Reshaping a minibinder against CutA

The target is the divalent cation tolerance protein CutA from Polyangium, and the starting design is a minibinder of 63 residues. All the structures and changes in binding described here come from computer prediction, not from measurement.

Target sequence: MGHRGHQHEYLLGKQGHGRDPQDREVTEYLLVHVTTRSAEEAEALGTAAVARRLAASAQVEAITTTHYRWKGALHAHPEHRVTLVSRAGLWDEIVAFVRATHSYELPQIVATPIAVGLPEFFAWIDENTGTSGGAP

Starting design: QIKYREAELDDDDKLISIKRAKIDGKTYWFFLFENKNGQKLLLIIEYDKETKRAEVIGVKLEE

The two are predicted to dock like this:
Amino acid sequence: MGHRGHQHEYLLGKQGHGRDPQDREVTEYLLVHVTTRSAEEAEALGTAAVARRLAASAQVEAITTTHYRWKGALHAHPEHRVTLVSRAGLWDEIVAFVRATHSYELPQIVATPIAVGLPEFFAWIDENTGTSGGAP
Amino acid sequence: QIKYREAELDDDDKLISIKRAKIDGKTYWFFLFENKNGQKLLLIIEYDKETKRAEVIGVKLEE
């Protein structure tokens, strides 16, 4: 299924499956994970994403070591991660913003659905993302 | 003369440019946006390397 990968389907189960109009209520909220080289970049990304209503909140954490293969070589170094608490409807905008800001040639941008949460928490996400405030 | 006033950003404001500057030992990030009305909005973020924290210090609308 197109953009709803296996993780979305697995976490949602049969609830709102596929093209059922009711499926969207459970898949509407995401944790978007972005890995950066530095704390400064993670902090700037998170702060800006919240300020422009792409995320309701941003969590920044250090990654002691990322081990990976790139262009035929093995690498290891510390990194940072910012996790944006947001909505699926903002995915394309978040990706575009991260690509414009990120220093990596191929940034790690992935998301996991929030399978369950307090209704008040979801309402808070809605209140703080996407919706125009009408500011002049 | 260019004048600025406090404003808020929206998710559909278009990112135009990003600049960094070091001023008095702190790093500043300037995100320039354009809203639906064609007005420019400047997001100013200060980063303090000692605390490893960022803070929005202003969102300015160009009048």

The binder lays a sheet of strands across the target's helices. In the middle, binder residues F31, L43 and I45 cover the target's A48, while L15 and I18 rest against the target's F97 and T101, respectively. At one end, the binder's R20, T27, W29 and Y47 gather around the target's E40. At the other, an acidic binder loop, D10 to D13, reaches the target's R52 and the stretch from G130 to S132. Each variant is made from the best design so far and compared with it, and every mutation is in the binder.

1. The first variant changes A to P at position 54 and K to L at position 60, and the modelled interaction gets stronger. Both lie in the binder's fifth strand. Proline stays against the target's E43 but, having no backbone NH, loses the hydrogen bond that alanine made to it. Position 60 has no steady target contact either way. Farther off, the binder's D11 gains a salt bridge with the target's R53 and escapes the like charge of E93, while giving up contact with L90 and a backbone pairing with R52. That shift may help, but neither mutation can be credited alone. Both are carried forward.

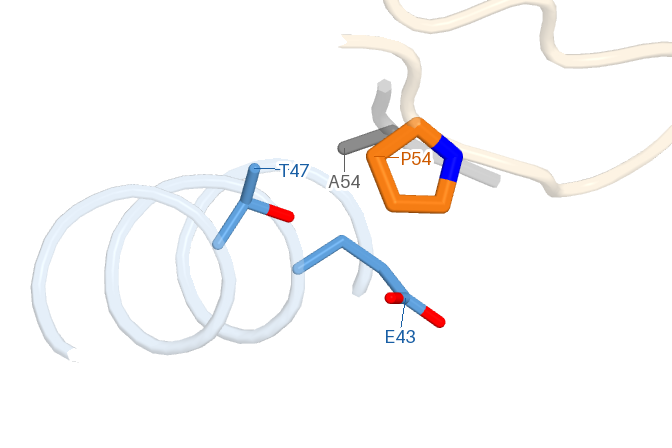
A to P at position 54 beside the target's E43 and T47, with the old side chain gray, the new one orange and target residues blue. Here and below, any dashes link polar atoms that lie close in one sampled model; the discussion ignores those that don't recur across predictions.

2. With F to Y at position 31, the modelled interaction gets much weaker. Phenylalanine in the third strand nestles among the target's A44, A48 and F97, whereas the tyrosine variant cannot be placed on the target with confidence. The added hydroxyl probably finds neither room nor a hydrogen-bond partner in this nonpolar patch. F31 stays.

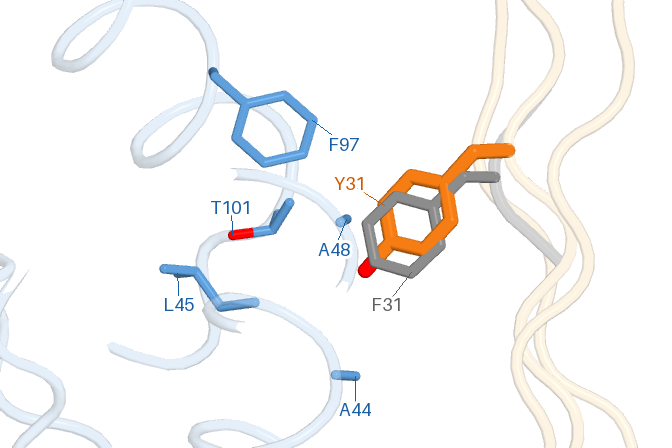
F to Y at position 31, with the target's A44, L45, A48, F97 and T101.

3. Changing D to T at loop position 11 weakens the modelled interaction. Threonine gives up the salt bridge with the target's R53 and the hydrogen bond to the T131 backbone. In exchange it touches the target's L54 and L90 and restores the backbone pairing with R52. The binder's D10 picks up the target's T131 and S132, while its F33 leaves F97. Perhaps a branched side chain suits this loop poorly, but such mixed changes give no clear cause. The mutation is dropped.

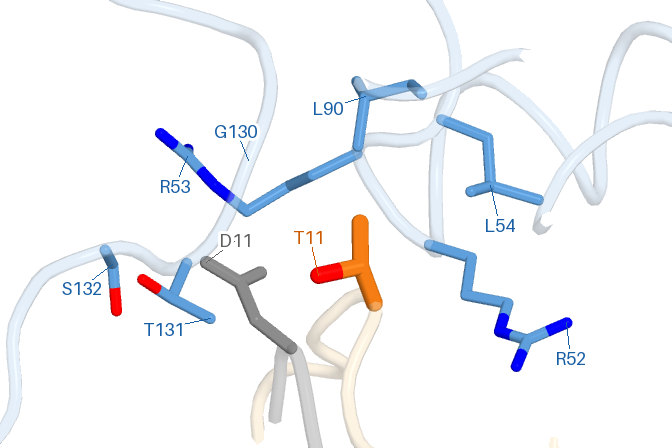
D to T at position 11, among target residues including R52, R53, L54, L90 and G130.

4. Next comes E to D at position 8, and the modelled interaction is weaker. The charge is unchanged, and neither side chain keeps steady contact with the target, so the contacts do not explain the loss. The shorter residue might alter the shape of the binder's loop. E8 is retained.

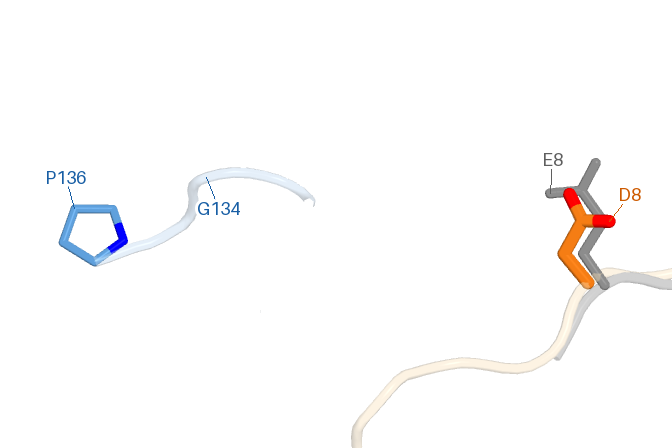
E to D at position 8, with the target's G134 and P136.

5. A swap of I to L at position 45 leaves the modelled interaction far weaker. In the fourth strand, isoleucine lies over the target's T47 and A48. Leucine keeps T47 but trades A48 for A44. The two side chains are the same size, so shape is the likely issue: isoleucine branches close to the backbone, which suits a strand and seems to fit this stretch of helix. I45 remains.

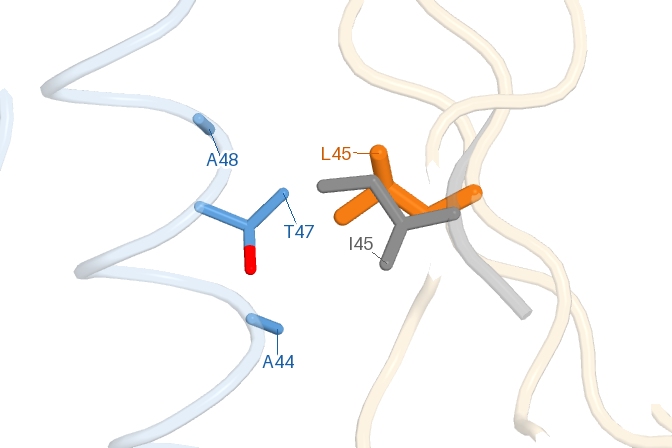
I to L at position 45, facing the target's A44, T47 and A48.

6. When I becomes N at position 18, the modelled interaction weakens sharply. Isoleucine in the second strand leans on the target's A100 and T101, and asparagine replaces that packing with a hydrogen bond to the A100 backbone. The binder's loop also rearranges, gaining some contacts but losing the salt bridge from D11 to the target's R53. A polar bond appears to be poor payment for the lost nonpolar surface, and the variant is set aside.

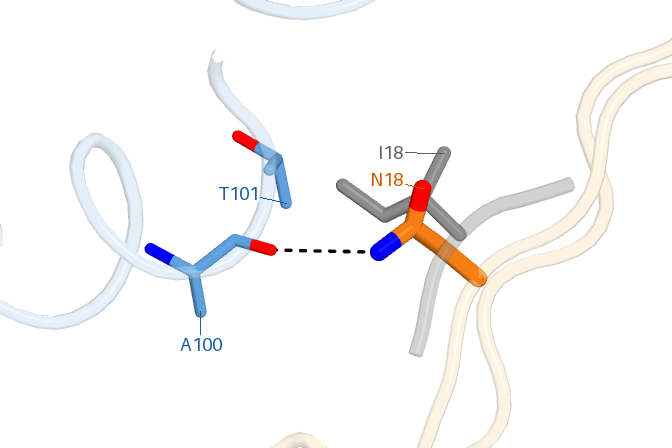
I to N at position 18, next to the target's A100 and T101.

7. This variant combines E to L at position 8 with Y to Q at position 47, and the modelled interaction is much weaker. No reliable bound arrangement emerges. The tyrosine had lain against the target's E40 and E43, so losing its broad ring is a plausible cause. However, position 8 has already proved sensitive without steady target contact, and the effects cannot be separated. Neither mutation is kept.

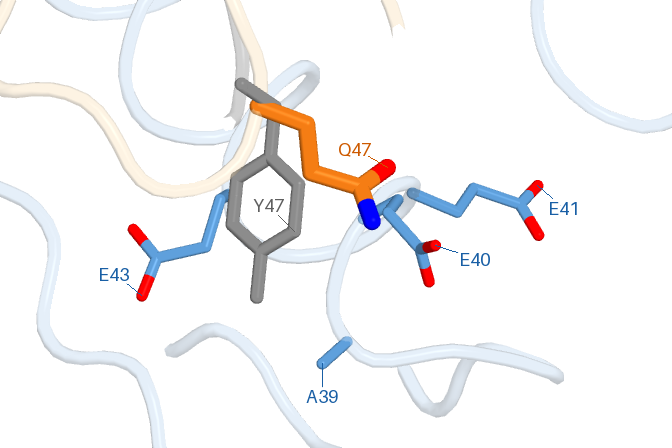
Y to Q at position 47, with the variant laid onto the earlier design's pose near the target's A39, E40, E41 and E43.

8. Pairing D to A at position 11 with I to K at position 23 strengthens the modelled interaction. Alanine forgoes the salt bridge with the target's R53 and the contact with T131, but stays against G130 and regains the backbone pairing with R52. The binder's D10 and D12 now touch the target's T131, while its F33 leaves F97. Position 23, in the second strand, has no steady target contact before or after. Threonine at 11 restored the same pairing and fared worse, so that bond cannot be the whole story. A small side chain may let the loop settle, or the lysine may contribute indirectly. Both mutations join the best design so far.

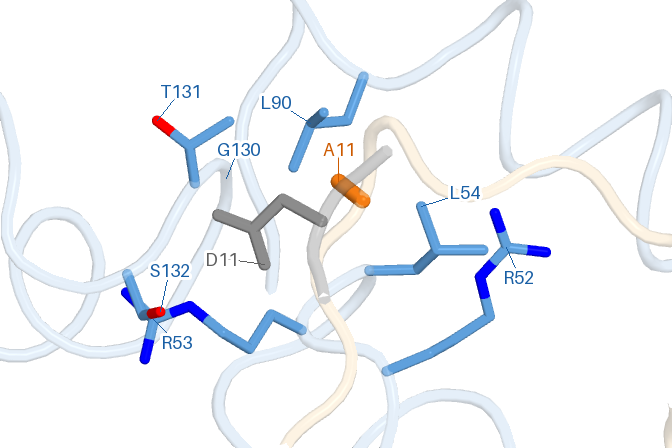
D to A at position 11, with target residues including R52, R53, G130 and T131.

9. The modelled interaction gets weaker with T to V at position 27 and W to F at position 29. Both third-strand residues had hydrogen-bonded to the target's E40, and neither replacement has a side chain that can. Valine only grazes E40, while phenylalanine keeps the target's E40 and A44 but no longer reaches E41. The binder's F33 does regain the target's F97. Leaving a carboxylate with fewer partners probably costs something, though the share of each mutation is unknown. Both are discarded.

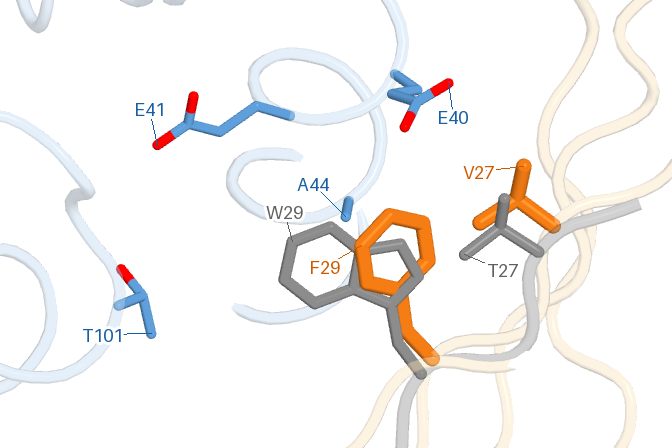
W to F at position 29 and T to V at position 27, with the target's E40, E41, A44 and T101.

10. Changing P to A at position 54 restores the starting residue, and the modelled interaction grows stronger. Alanine still touches the target's E43, and its backbone can once more hydrogen-bond to it. The binder's Y47 also reaches the target's A39. This appears to outweigh the contacts lost from binder D12 to target T131 and from binder W29 to target E41, as well as the hydrogen bond from binder T27 to target E40. Alanine is carried forward. The result hints that the first variant's gain owed more to leucine at 60 than to proline, although the design has changed in between.

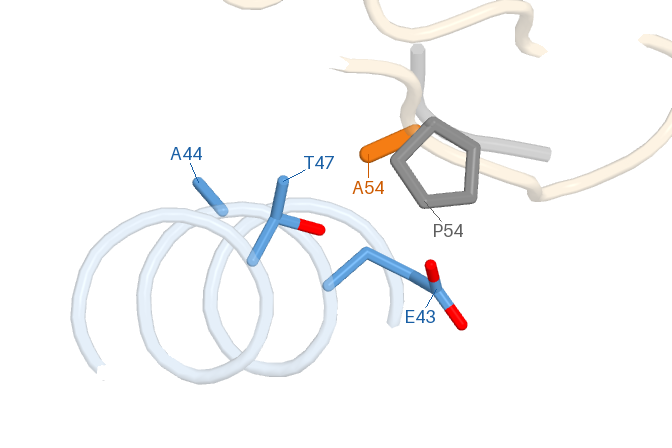
P to A at position 54, beside the target's E43, A44 and T47.

11. With D to F at loop position 13, the modelled interaction becomes far weaker. The residue keeps its backbone hydrogen bond to the target's R52 and adds packing against it, and the binder's W29 and F33 gain contacts too. But the binder's A11 loses its backbone bonds to the target's R52, and its A54 loses the bond to E43. The bulky ring seems to displace the loop and shift the binder, and it also removes a negative charge near an arginine. D13 stays.

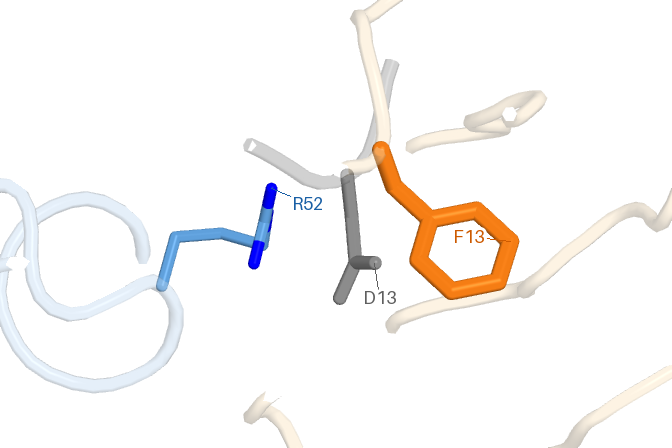
D to F at position 13, alongside the target's R52.

12. Together, D to N at position 10 and L to E at position 15 give a weaker modelled interaction. Asparagine stays on the target's T131 and adds a hydrogen bond to the S132 backbone. Glutamate, in the second strand, still touches the target's F97 and now reaches A100, bonds to the F97 backbone and forms a salt bridge with R52. These extra contacts may not repay the cost of stripping water from a charge placed where leucine met an aromatic ring. The loss cannot be pinned on either mutation, and neither is adopted.

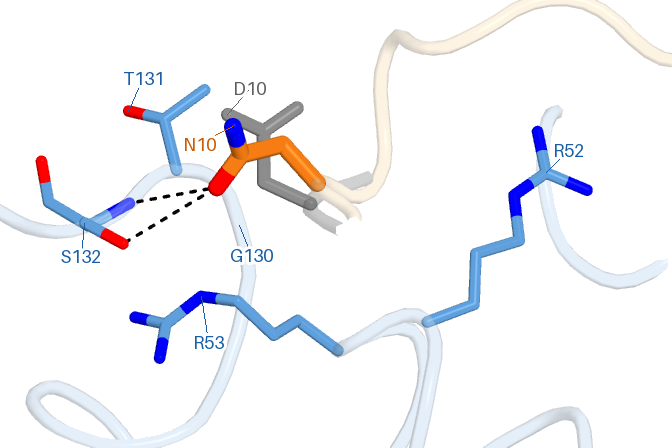
D to N at position 10, with the target's R52, R53, G130, T131 and S132.

13. Replacing I with K at position 2 leaves the modelled interaction about the same. This residue near the start of the binder has no steady target contact in either form, which probably explains why a new charge matters so little. The best design so far keeps I2.

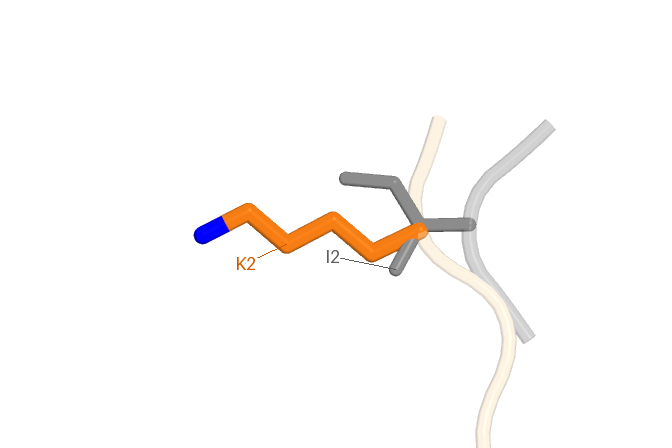
I to K at position 2, with no target residue close enough to be drawn.

14. The modelled interaction hardly changes with E to R at position 46 and L to E at position 61. These positions, in the fourth and fifth strands, have no lasting contact with the target before or after. Although the binder's I45 and Y47 are at the interface, side chains alternate along a strand, so 46 presumably points away. Neither mutation is taken up.

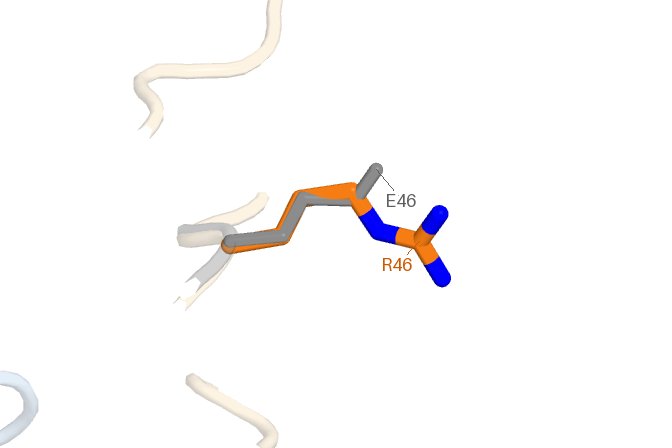
E to R at position 46, with no target residue near enough to show.

15. After T to I at position 27, the modelled interaction holds about level. Isoleucine touches the target's E40 as threonine does, and the binder's D10 gains a hydrogen bond to the target's S132. Threonine's hydroxyl thus looks dispensable here. That makes the loss of W29 the likelier culprit in variant 9, although T27 was still hydrogen-bonded in that comparison and valine was never tried alone. T27 is retained.

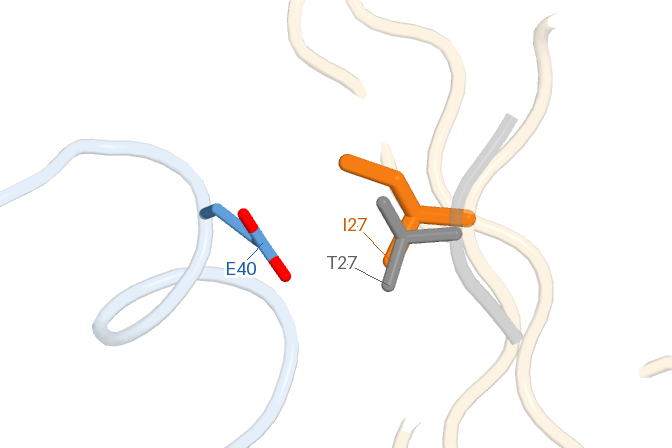
T to I at position 27, next to the target's E40.

16. Combining T to I at position 27 with E to R at position 46 makes no clear difference to the modelled interaction. Isoleucine again rests against the target's E40, and arginine finds no steady partner on the target. Both positions appear tolerant, and the best design so far is unchanged.

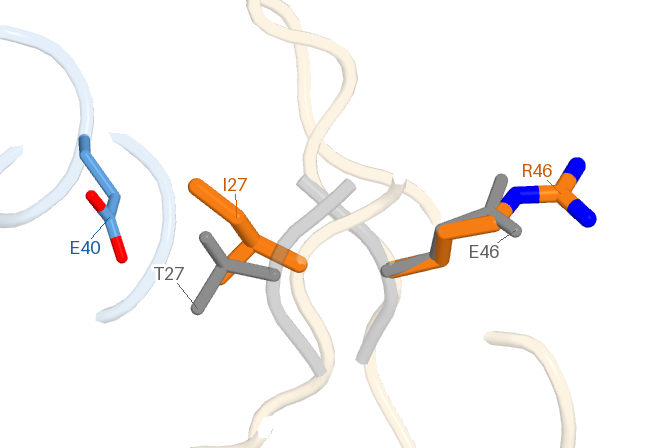
T to I at position 27 and E to R at position 46, with the target's E40.

17. On its own, L to E at position 61 leaves the modelled interaction essentially where it was. Neither side chain engages the target steadily. The binder's I18 slips off the target's A100 at no evident cost, suggesting that this particular contact is expendable. The mutation is not kept.

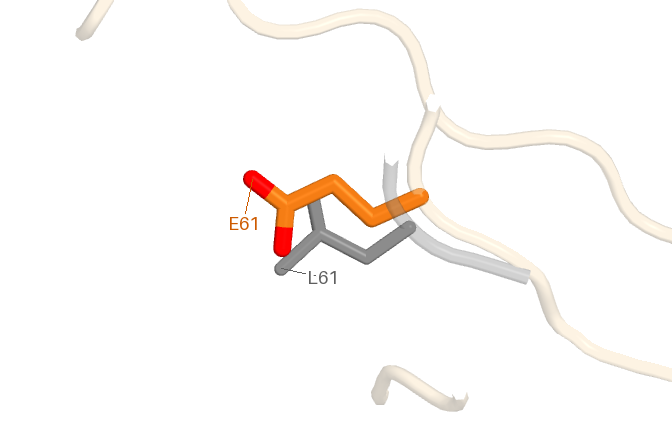
L to E at position 61, with no target residue in drawing range.

18. With L to I at position 41 and L to E at position 61, the modelled interaction is again much the same. Neither position makes steady target contact, and the binder's I18 once more leaves the target's A100. Exchanging leucine and isoleucine was costly at 45 but seems harmless at 41 in the same strand, probably because 41 need not fit the target's surface. Both mutations are left out.

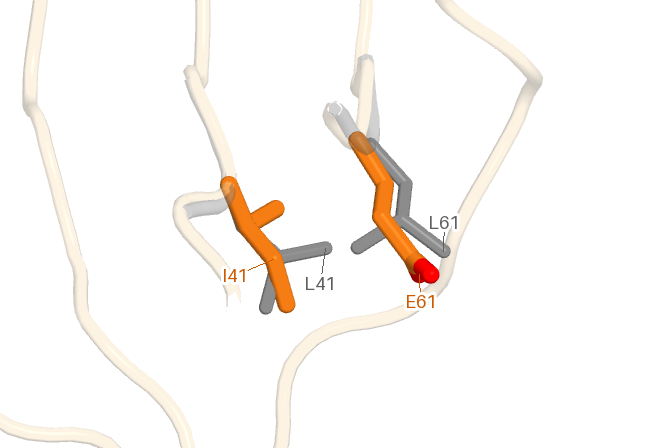
L to I at position 41 and L to E at position 61, with no target residue close enough to appear.

The best design overall is variant 10. It differs from the start by D to A at position 11, I to K at position 23 and K to L at position 60. Its modelled interaction is far stronger than the starting design's, and its interface is predicted with confidence.

Final design: QIKYREAELDADDKLISIKRAKKDGKTYWFFLFENKNGQKLLLIIEYDKETKRAEVIGVLLEE

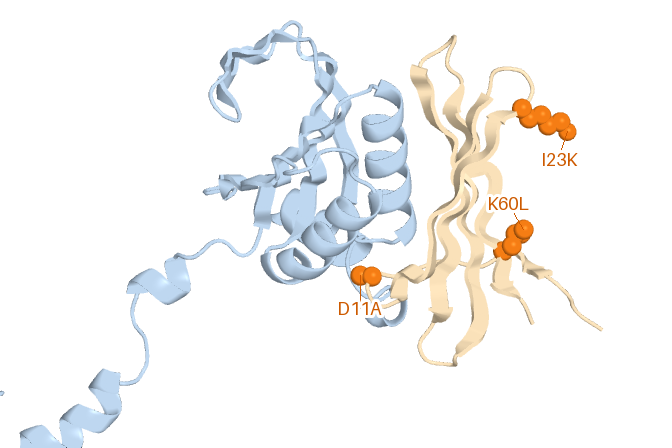
The whole final complex, with the target pale blue, the binder pale orange and the side chains that differ from the start as orange spheres.

The predictions favor a closely fitted nonpolar center: phenylalanine at binder position 31 against the target's A48 and F97, isoleucine at 45 over T47 and A48, and isoleucine at 18 against T101. The binder's L9, F33 and L43 complete this surface, though they were never varied. Around the target's E40 and E43, the favored design has a free backbone NH at binder position 54, a salt bridge from R20, also untested, and the large rings of W29 and Y47. The evidence for those rings, as for L15, comes only from paired mutations. Binder position 27 accepts threonine or isoleucine.

At the target's R52 and G130, the predictions favor a loop held by backbone hydrogen bonds, with a small alanine at binder position 11, aspartate at 13 and glutamate kept at 8. The binder's K23 and L60 arrived with gains, but have no steady target contact and were never tested alone. The changes to avoid are polar groups in the nonpolar center, leucine at 45, proline at 54, threonine at 11 and a bulky ring at 13, even when they bring new contacts.